The target is a WbqC family protein from a Pyrinomonadaceae bacterium: MFRIDEANRVIVSIHQPHFLPWIGYFNKVLQSDAFVWLNYVQYRKNYFQNRTKVKNINEEPLWLTLPVHAKHDMAINQVVIADPRWRIRVCKTIEQCYQKTPYFAECWTALSTEIMQAPDNLDEVNYQTFLVLLRLLNGSHVQVSRVEEIPVTSTDPTERLVEICTYLGASQYIAGRGGHNYLRLEEFKKAKIDVIWQEFEPSKVVYPQLGSTFIPGLSIIDCIFNLGPAKARELIQSAWAPQP

The starting design is a 63-residue minibinder: MSYSSSYSYDELFKRFLALMNDPDFKEFFDNGDFFGEDSEKLQEYLKKYGLSYEDFMMLLKEI

In silico complex, binder last:
């Protein structure tokens, strides 16, 4: 009876760019039929748009940071990377952190090639490396779109999300818990779109890392390099799934 | 090392939203310097709202 509704559902997620995002980001993406790269939101200094956490050789968290030129109120897609040596520095840091992991040799060439060829544009770096990571995780079932590919007319943040979801034919939208305070759920209901709250707790998703101490919330590359792409995908998908 | 504090994740998230809605913090966050764990100004705000740095950084990923 209710299985007919499940067979017809289309799940959409929408997220601002992050640099080499964490496992919870990819949980939302991999649980979706379509994912929208929301690159017109405001750049925020010291957020996750230009930096990510990795585990260094001393088994400590380390910020891996893209140096940017950005001003207040600048959109993410307008941000320029400040120092062209960032490519070599980022690659060297990742090698130093992860070259001893079991799957580094298998996975590094695809990622490093993309980093070394990327332009000095924050959005392009994030988008192209995101696509490499999604491919490594065998995420080809997810239809990825950039928001500029979608006709959006509203200036209201919630109405824009509903417009995007409606354009993609969504029946369900996966929201992060922060949305409880900003989303007008009535607008989703009017559009016949169910909001599903992602219930991802970083400390509950554990996998082997280099060293003796687990650090939650690292970049997905820590998981991929340690577990390999197949087991990383399985871990991500098992962490949380939308329920009817 | 335990990532979670003695508070529930929901309680931490409520404190986090209160911090993020503080107008002075929002201005600091939007226009301020890098957030290092040793930032005195960040530590002052985190103490005011009862958040550890580790919990703050993890909760930032929810927005």
């Amino acid at each position: 009876m209710f299985r007919i509704d499940e067979a017809n559902r289309v799940i959409v997620s929408i997220h601002q760019p992050h640099f080499l995002p964490w496992i919870g980001y990819f949980n939302k993406v991999l649980q979706s039929d379509a994912f929208v790269w929301l690159n017109y939101v405001q750049y925020r200094k010291n957020y996750f748009q230009n930096r990510t956490k990795v585990k260094n050789i001393n088994e400590e968290p380390l910020w891996l940071t893209l140096p940017v030129h950005a001003k207040h109120d600048m959109a993410i897609n307008q941000v320029v990377i400040a120092d062209p040596r960032w490519r070599i520095r980022v690659c060297k840091t990742i090698e130093q952190c992860y070259q001893k992991t079991p799957y580094f040799a298998e996975c590094w060439t695809a990622l490093s090639t993309e980093i070394m060829q990327a332009p000095d544009n924050l959005d392009e770096v994030n988008y192209q490396t995101f696509l490499v990571l999604l491919r490594l995780l065998n995420g080809s079932h997810v239809q990825v779109s950039r928001v500029e590919e979608i006709p959006v007319t509203s200036t209201d943040p919630t109405e824009r999300l509903v417009e995007i979801c409606t354009y993609l034919g969504a029946s369900q939208y996966i929201a992060g818990r922060g949305g409880h305070n900003y989303l007008r759920l009535e607008e989703f209901k009017k559009a016949k779109i169910d909001v599903i709250w992602q219930e991802f707790e970083p400390s509950k998703v554990v996998y082997p890392q280099l060293g003796s101490t687990f650090i939650p919330g690292l970049s997905i590359i820590d998981c991929i390099f340690n577990l390999g792409p197949a087991k990383a995908r399985e871990l991500i998908q098992s962490a949380w799934a939308p329920q009817p | 090392m335990s990532y979670s504090s003695s508070y529930s994740y929901d309680e931490l998230f409520k404190r986090f939203l209160a911090l993020m809605n503080d107008p002075d913090f929002k201005e600091f966050f939007d226009n301020g310097d890098f957030f290092g764990e040793d930032s005195e100004k960040l530590q002052e705000y985190l103490k005011k709202y009862g958040l550890s740095y580790e919990d703050f950084m993890m909760l930032l990923k929810e927005i």

The binder's fourth helix lies against a largely hydrophobic target surface that includes Trp22, Tyr47, Phe48, Trp63, Pro202 and Pro216. Its first helix meets the target's Arg177, Gly178 and Asn181, while its second helix and the following loop face the target loop carrying Arg44, Lys45 and Asn46. All structures and outcomes described here are computed, and none has been measured.

## Variant 1: position 21

The model says that histidine in place of Asn21 leaves the interface intact. This first-helix asparagine has no stable target contact, and histidine only grazes the target's Asn181. The mutation is not kept.

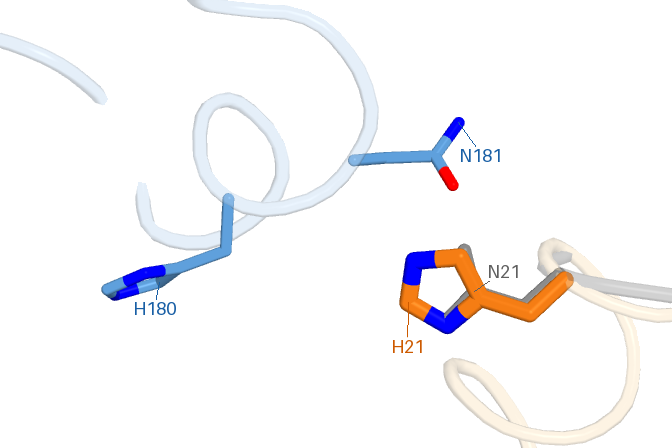
Histidine (orange) in place of Asn21 (gray, overlaid on the new pose), with target His180 and Asn181 (blue). The close-ups each come from a single predicted structure, whose polar contacts are dashed; the text counts only contacts that most of the models share.

## Variant 2: positions 60 and 63

With phenylalanine in place of both Leu60 and Ile63, predicted affinity hardly moves. Position 60, in the fourth helix, stays against target Tyr47 but loses its backbone hydrogen bond there and its contact with target Phe48. The terminal residue now only brushes Tyr47. The starting design stands.

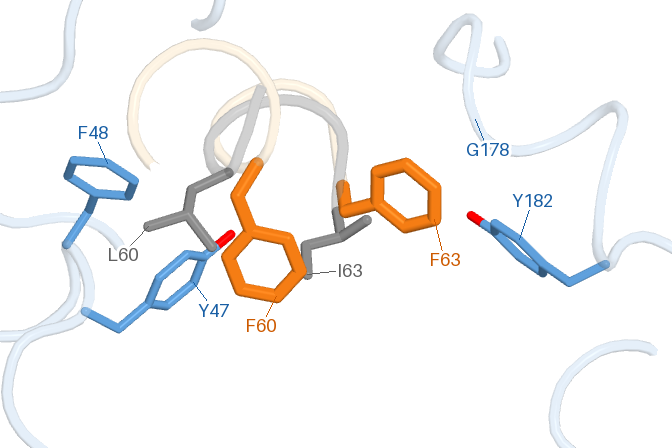
Phenylalanine in place of Leu60 and Ile63, with target Tyr47, Phe48, Gly178 and Tyr182.

## Variant 3: position 62

For lysine in place of Glu62, the takeaway is that predicted binding deteriorates. The fourth-helix glutamate forms a backbone hydrogen bond with target Gly178. The variant cannot be placed reliably, so repulsion from the target's nearby Arg177 is only a possible cause. Glutamate stays.

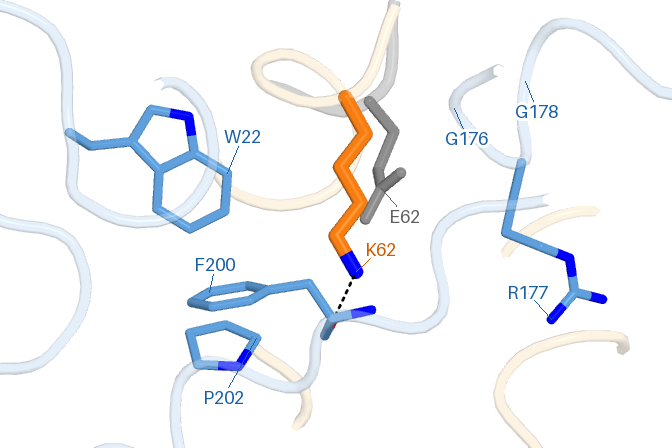
Lysine in place of Glu62, with target Trp22, Arg177 and Gly178.

## Variant 4: position 58

For phenylalanine in place of Met58, the computed verdict is neutral. Both side chains reach from the fourth helix to target Trp22, Pro202, Pro216 and Gly217, so the ring finds no new partner and is not adopted.

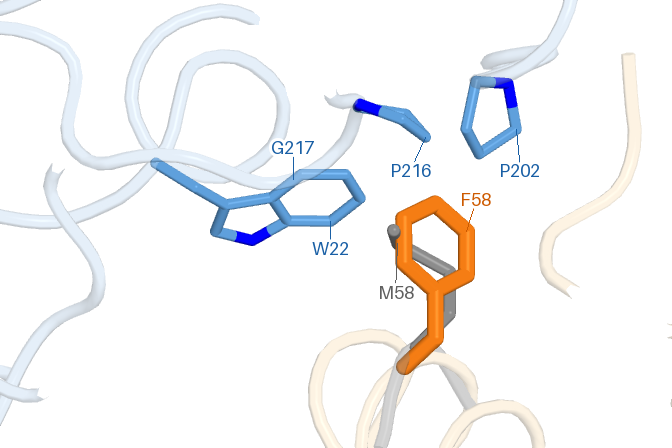
Phenylalanine in place of Met58, with target Trp22, Pro202, Pro216 and Gly217.

## Variant 5: positions 4 and 13

Alanine in place of Ser4, with glutamine in place of Phe13, leaves the modelled interface about as strong. Loop position 4 has no lasting target contact either way. First-helix position 13 keeps target Arg177 but loses Gly178. Neither mutation is retained.

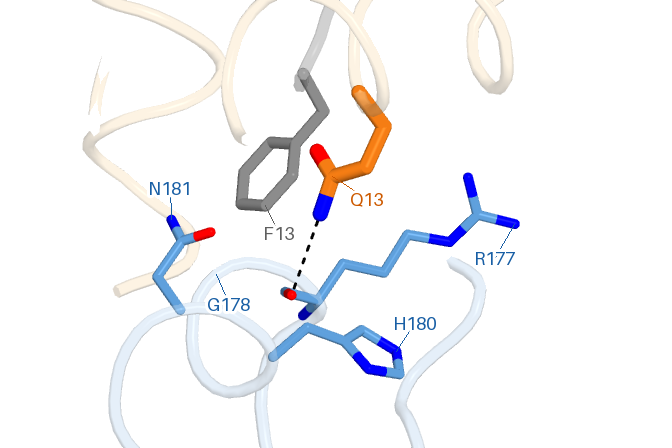
Glutamine in place of Phe13, with target Arg177, Gly178 and Asn181.

## Variant 6: position 33

With serine in place of Asp33, expected affinity is essentially unchanged. The loop aspartate skims target Lys45 and Asn46, and serine skims only Lys45. A salt bridge appears between binder Glu54 and target Lys53 without evident benefit, and aspartate stays.

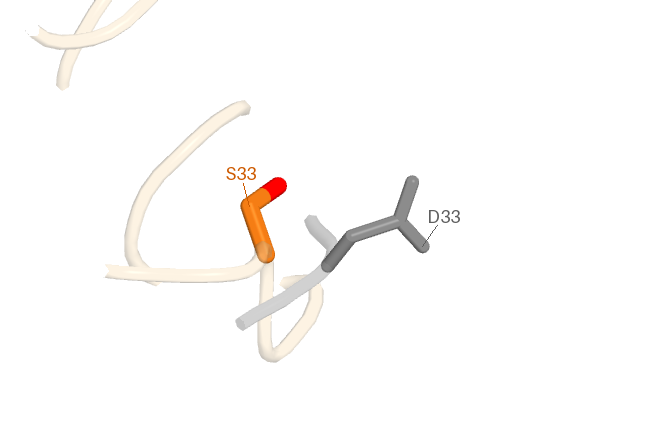
Serine in place of Asp33, with the old binder overlaid on the new pose and no target residue near enough to draw.

## Variant 7: positions 13 and 58

With tryptophan in place of Phe13 and leucine in place of Met58, predicted binding improves. Of their former target partners, position 13 retains only Arg177 and position 58 only Trp22. Binder Glu62 gains contact with Arg177, while binder Asp30 loses its salt bridge to target Arg44. These contacts do not explain the gain, and neither mutation can be credited alone. Both enter the best design so far.

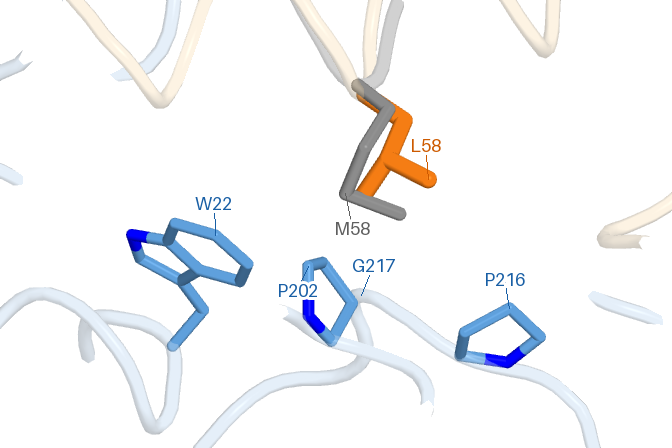
Leucine in place of Met58, with target Trp22, Pro202, Pro216 and Gly217.

## Variant 8: position 62

For glutamine in place of Glu62, the predicted verdict is favorable. The residue stays against target Trp22 but gives up its Arg177 contact and its backbone bond to Gly178. Binder Tyr9 now touches target Phe200 and hydrogen-bonds to its backbone. A neutral amide may be easier than a carboxylate to shield from water beside Trp22. The mutation is carried forward.

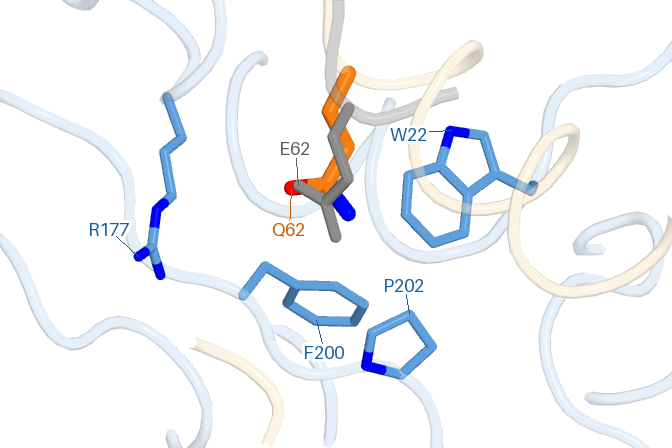
Glutamine in place of Glu62, with target Trp22, Arg177, Phe200 and Pro202.

## Variant 9: position 60

The model finds that isoleucine in place of Leu60 preserves the interface. Both isomers rest against target Tyr47 and Phe48, and an added backbone hydrogen bond to Tyr47 brings no clear advantage. Leucine remains.

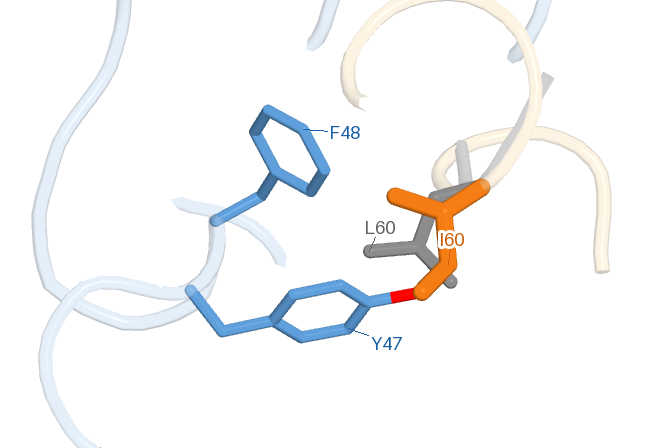
Isoleucine in place of Leu60, with target Tyr47 and Phe48.

## Variant 10: positions 29 and 63

With tyrosine in place of Phe29 and threonine in place of Ile63, computed affinity stays level. Second-helix position 29 keeps its packing and backbone hydrogen bond with target Arg44, and position 63 still meets target Gly178. Neither new hydroxyl finds a hydrogen-bond partner on the target, and the pair is set aside.

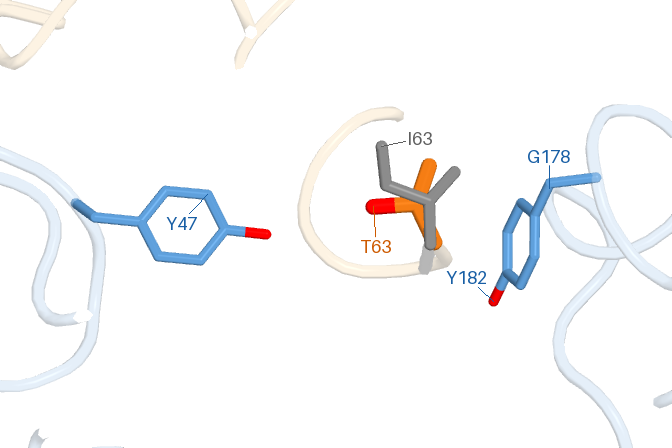
Threonine in place of Ile63, with target Tyr47, Gly178 and Tyr182.

## Variant 11: position 61

For arginine in place of Lys61, predicted binding holds steady. Either long, cationic side chain extends from the fourth helix along target Trp22 and Phe48 and hydrogen-bonds to the backbone of Gly217. Lysine is retained.

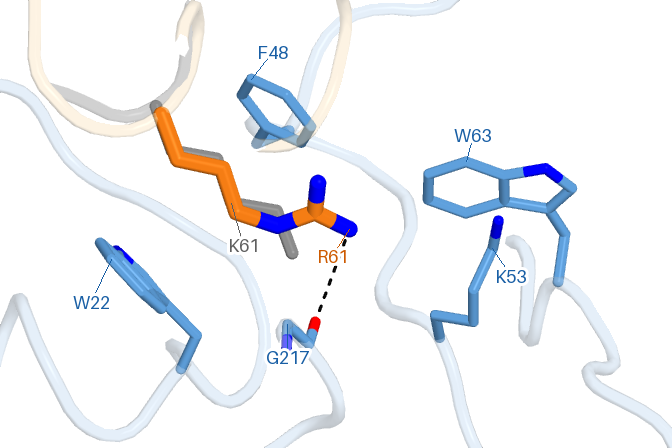
Arginine in place of Lys61, with target Trp22, Phe48 and Gly217.

## Variant 12: position 34

For glycine in place of Phe34, the computed verdict is strongly favorable. The loop phenylalanine has no persistent target contact in the best design so far, and glycine scarcely reaches target Lys45. Elsewhere, however, binder Asp30, Phe35 and Gln62 gain backbone hydrogen bonds with target Gln42, Lys45 and Gly178, respectively. Glycine's conformational freedom plausibly lets the two loops meet backbone to backbone, outweighing some lost packing. The mutation is kept.

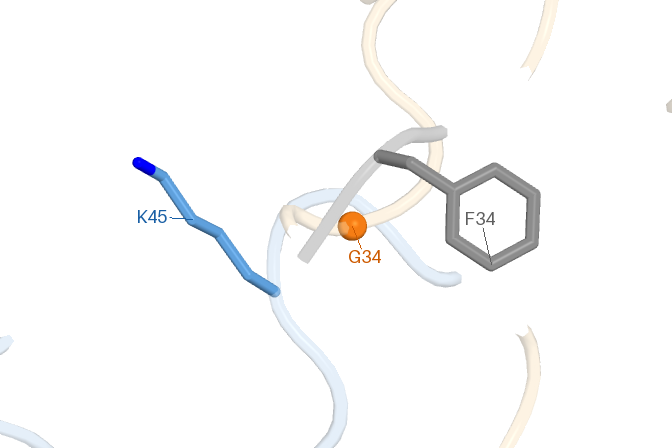
Glycine in place of Phe34, with target Lys45.

## Variant 13: position 62

The model says that asparagine in place of Gln62 weakens the interface. Contact with target Trp22 survives, but the backbone bond to Gly178 does not. Glutamine was first favored without that bond, so asparagine's shorter reach may also matter. Glutamine stays.

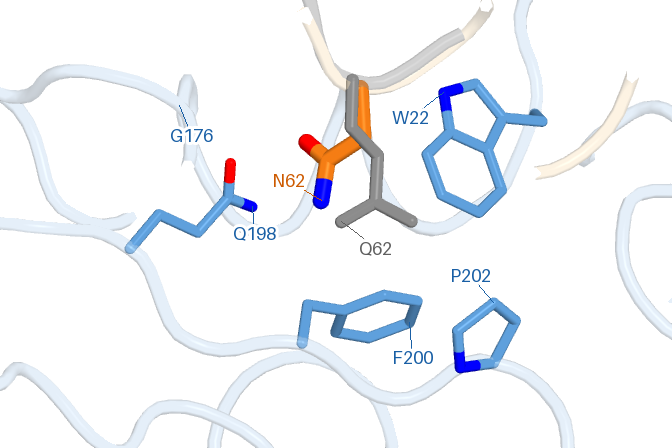
Asparagine in place of Gln62, with target Trp22, Gly176 and Phe200.

## Variant 14: position 35

With isoleucine in place of Phe35, predicted affinity falls. The loop phenylalanine lies against target Arg44 and Tyr47 and makes backbone hydrogen bonds with Lys45 and Arg51. Isoleucine touches target Asn46 and Tyr47 and makes neither bond. Its β-branch may distort the loop, or the flat ring may better suit Arg44. Phenylalanine is retained.

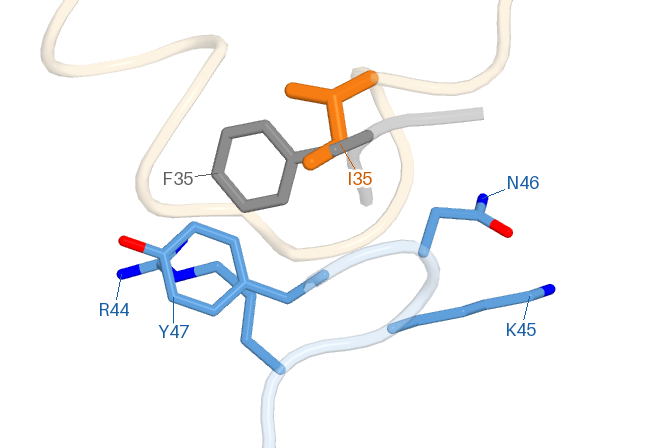
Isoleucine in place of Phe35, with target Arg44, Lys45, Asn46 and Tyr47.

## Variant 15: position 17

For methionine in place of Leu17, expected binding is much the same. Either hydrophobic side chain reaches from the first helix to target Asn181, and the mutation is not adopted.

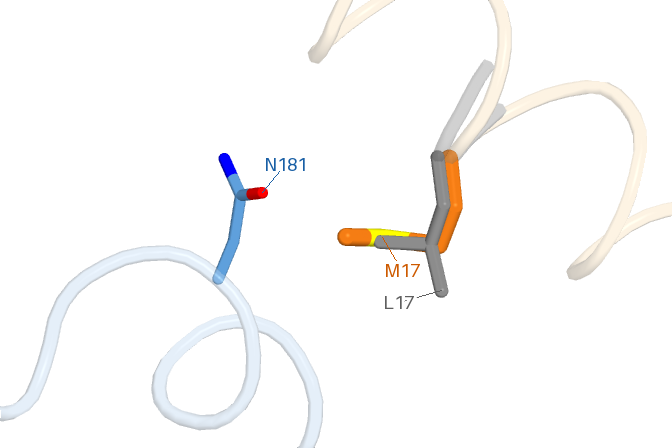
Methionine in place of Leu17, with target Asn181.

## Variant 16: position 61

For glutamine in place of Lys61, the modelled verdict is neutral. Glutamine preserves the packing with target Trp22 and Phe48 and the bond to Gly217, adding a backbone hydrogen bond to Trp22. Positive charge thus seems dispensable here, although lysine stays.

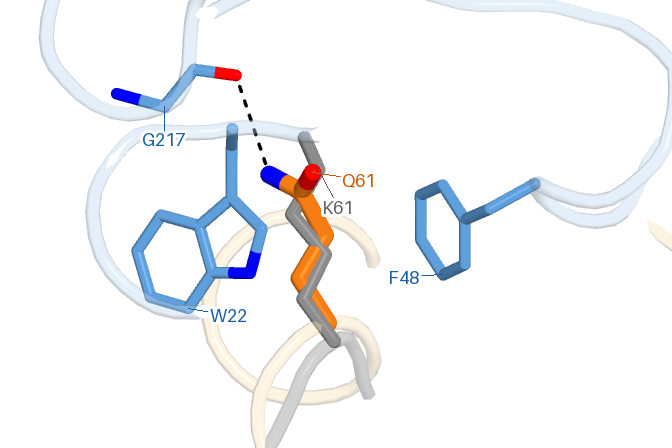
Glutamine in place of Lys61, with target Trp22, Phe48 and Gly217.

## Variant 17: position 60

In the model, tryptophan in place of Leu60 greatly weakens the interface. It keeps target Tyr47 but loses Phe48, as phenylalanine did without evident cost in variant 2. Here, though, binder Asp30 also loses its bonds to target Gln42 and Arg44, and binder Phe35 its backbone bond to target Lys45. The bulky indole may therefore disturb the meeting of the two loops. Leucine is kept.

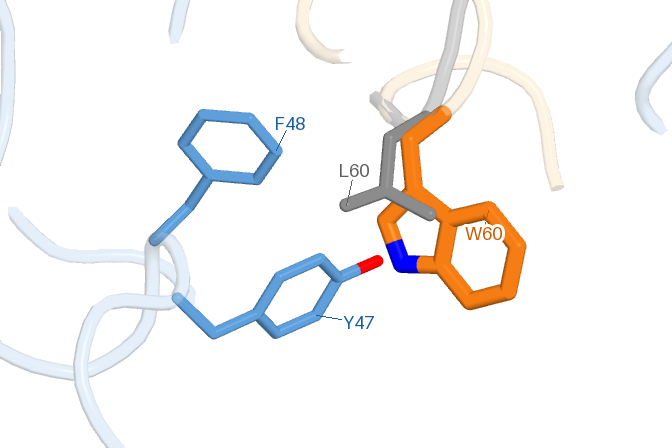
Tryptophan in place of Leu60, with target Tyr47 and Phe48.

## Variant 18: positions 13 and 61

With methionine in place of Trp13 and leucine in place of Lys61, predicted affinity barely shifts. Methionine keeps target Arg177 but loses Gly178. Leucine still covers target Trp22 and Phe48 and touches Gly217 without hydrogen-bonding to it, suggesting that packing may suffice here. Neither mutation is carried forward.

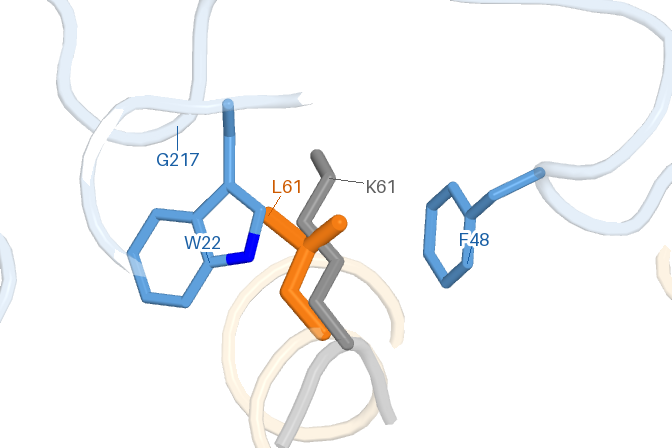
Leucine in place of Lys61, with target Trp22, Phe48 and Gly217.

## What the target wants from a binder

The best design overall carries Trp13, Gly34, Leu58 and Gln62, and is predicted to bind far better than the start, through a confidently modelled interface: MSYSSSYSYDELWKRFLALMNDPDFKEFFDNGDGFGEDSEKLQEYLKKYGLSYEDFMLLLKQI

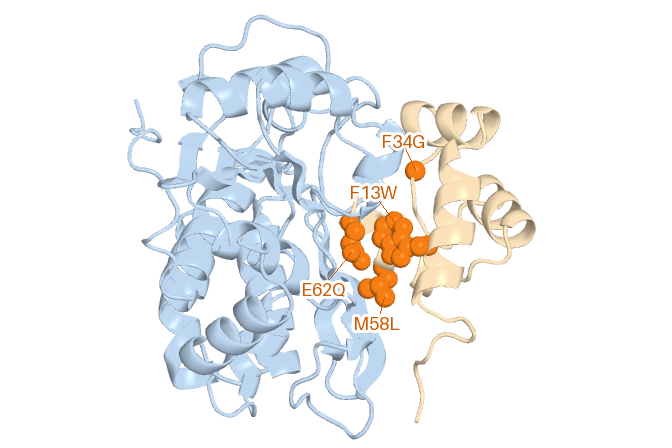
The final complex, with the target pale blue, the binder pale orange and side chains that differ from the start as orange spheres.

The predictions favor a fourth helix that presents moderately sized hydrophobic side chains: Met57 to target Phe48 and Trp63, Leu58 to target Pro202 and Pro216, and leucine or isoleucine at position 60 to target Tyr47 and Phe48. Position 61 appears to need a side chain that covers target Trp22 and Phe48, charged or not, and glutamine fares best of those tried at 62.

In the first helix, Tyr9 hydrogen-bonds to the backbone of target Phe200, Asp10 and Trp13 engage target Arg177, and Leu17 and Asn21 meet target Asn181. Positions 13, 17 and 21 tolerate the substitutions tried.

Opposite the target's Arg44 loop, the favored design offers Asp30 for a salt bridge, a flexible glycine at 34 and an aromatic Phe35 with its backbone free to hydrogen-bond. The predictions argue against a bulky ring at 34, isoleucine at 35, lysine or asparagine at 62, and especially tryptophan at 60.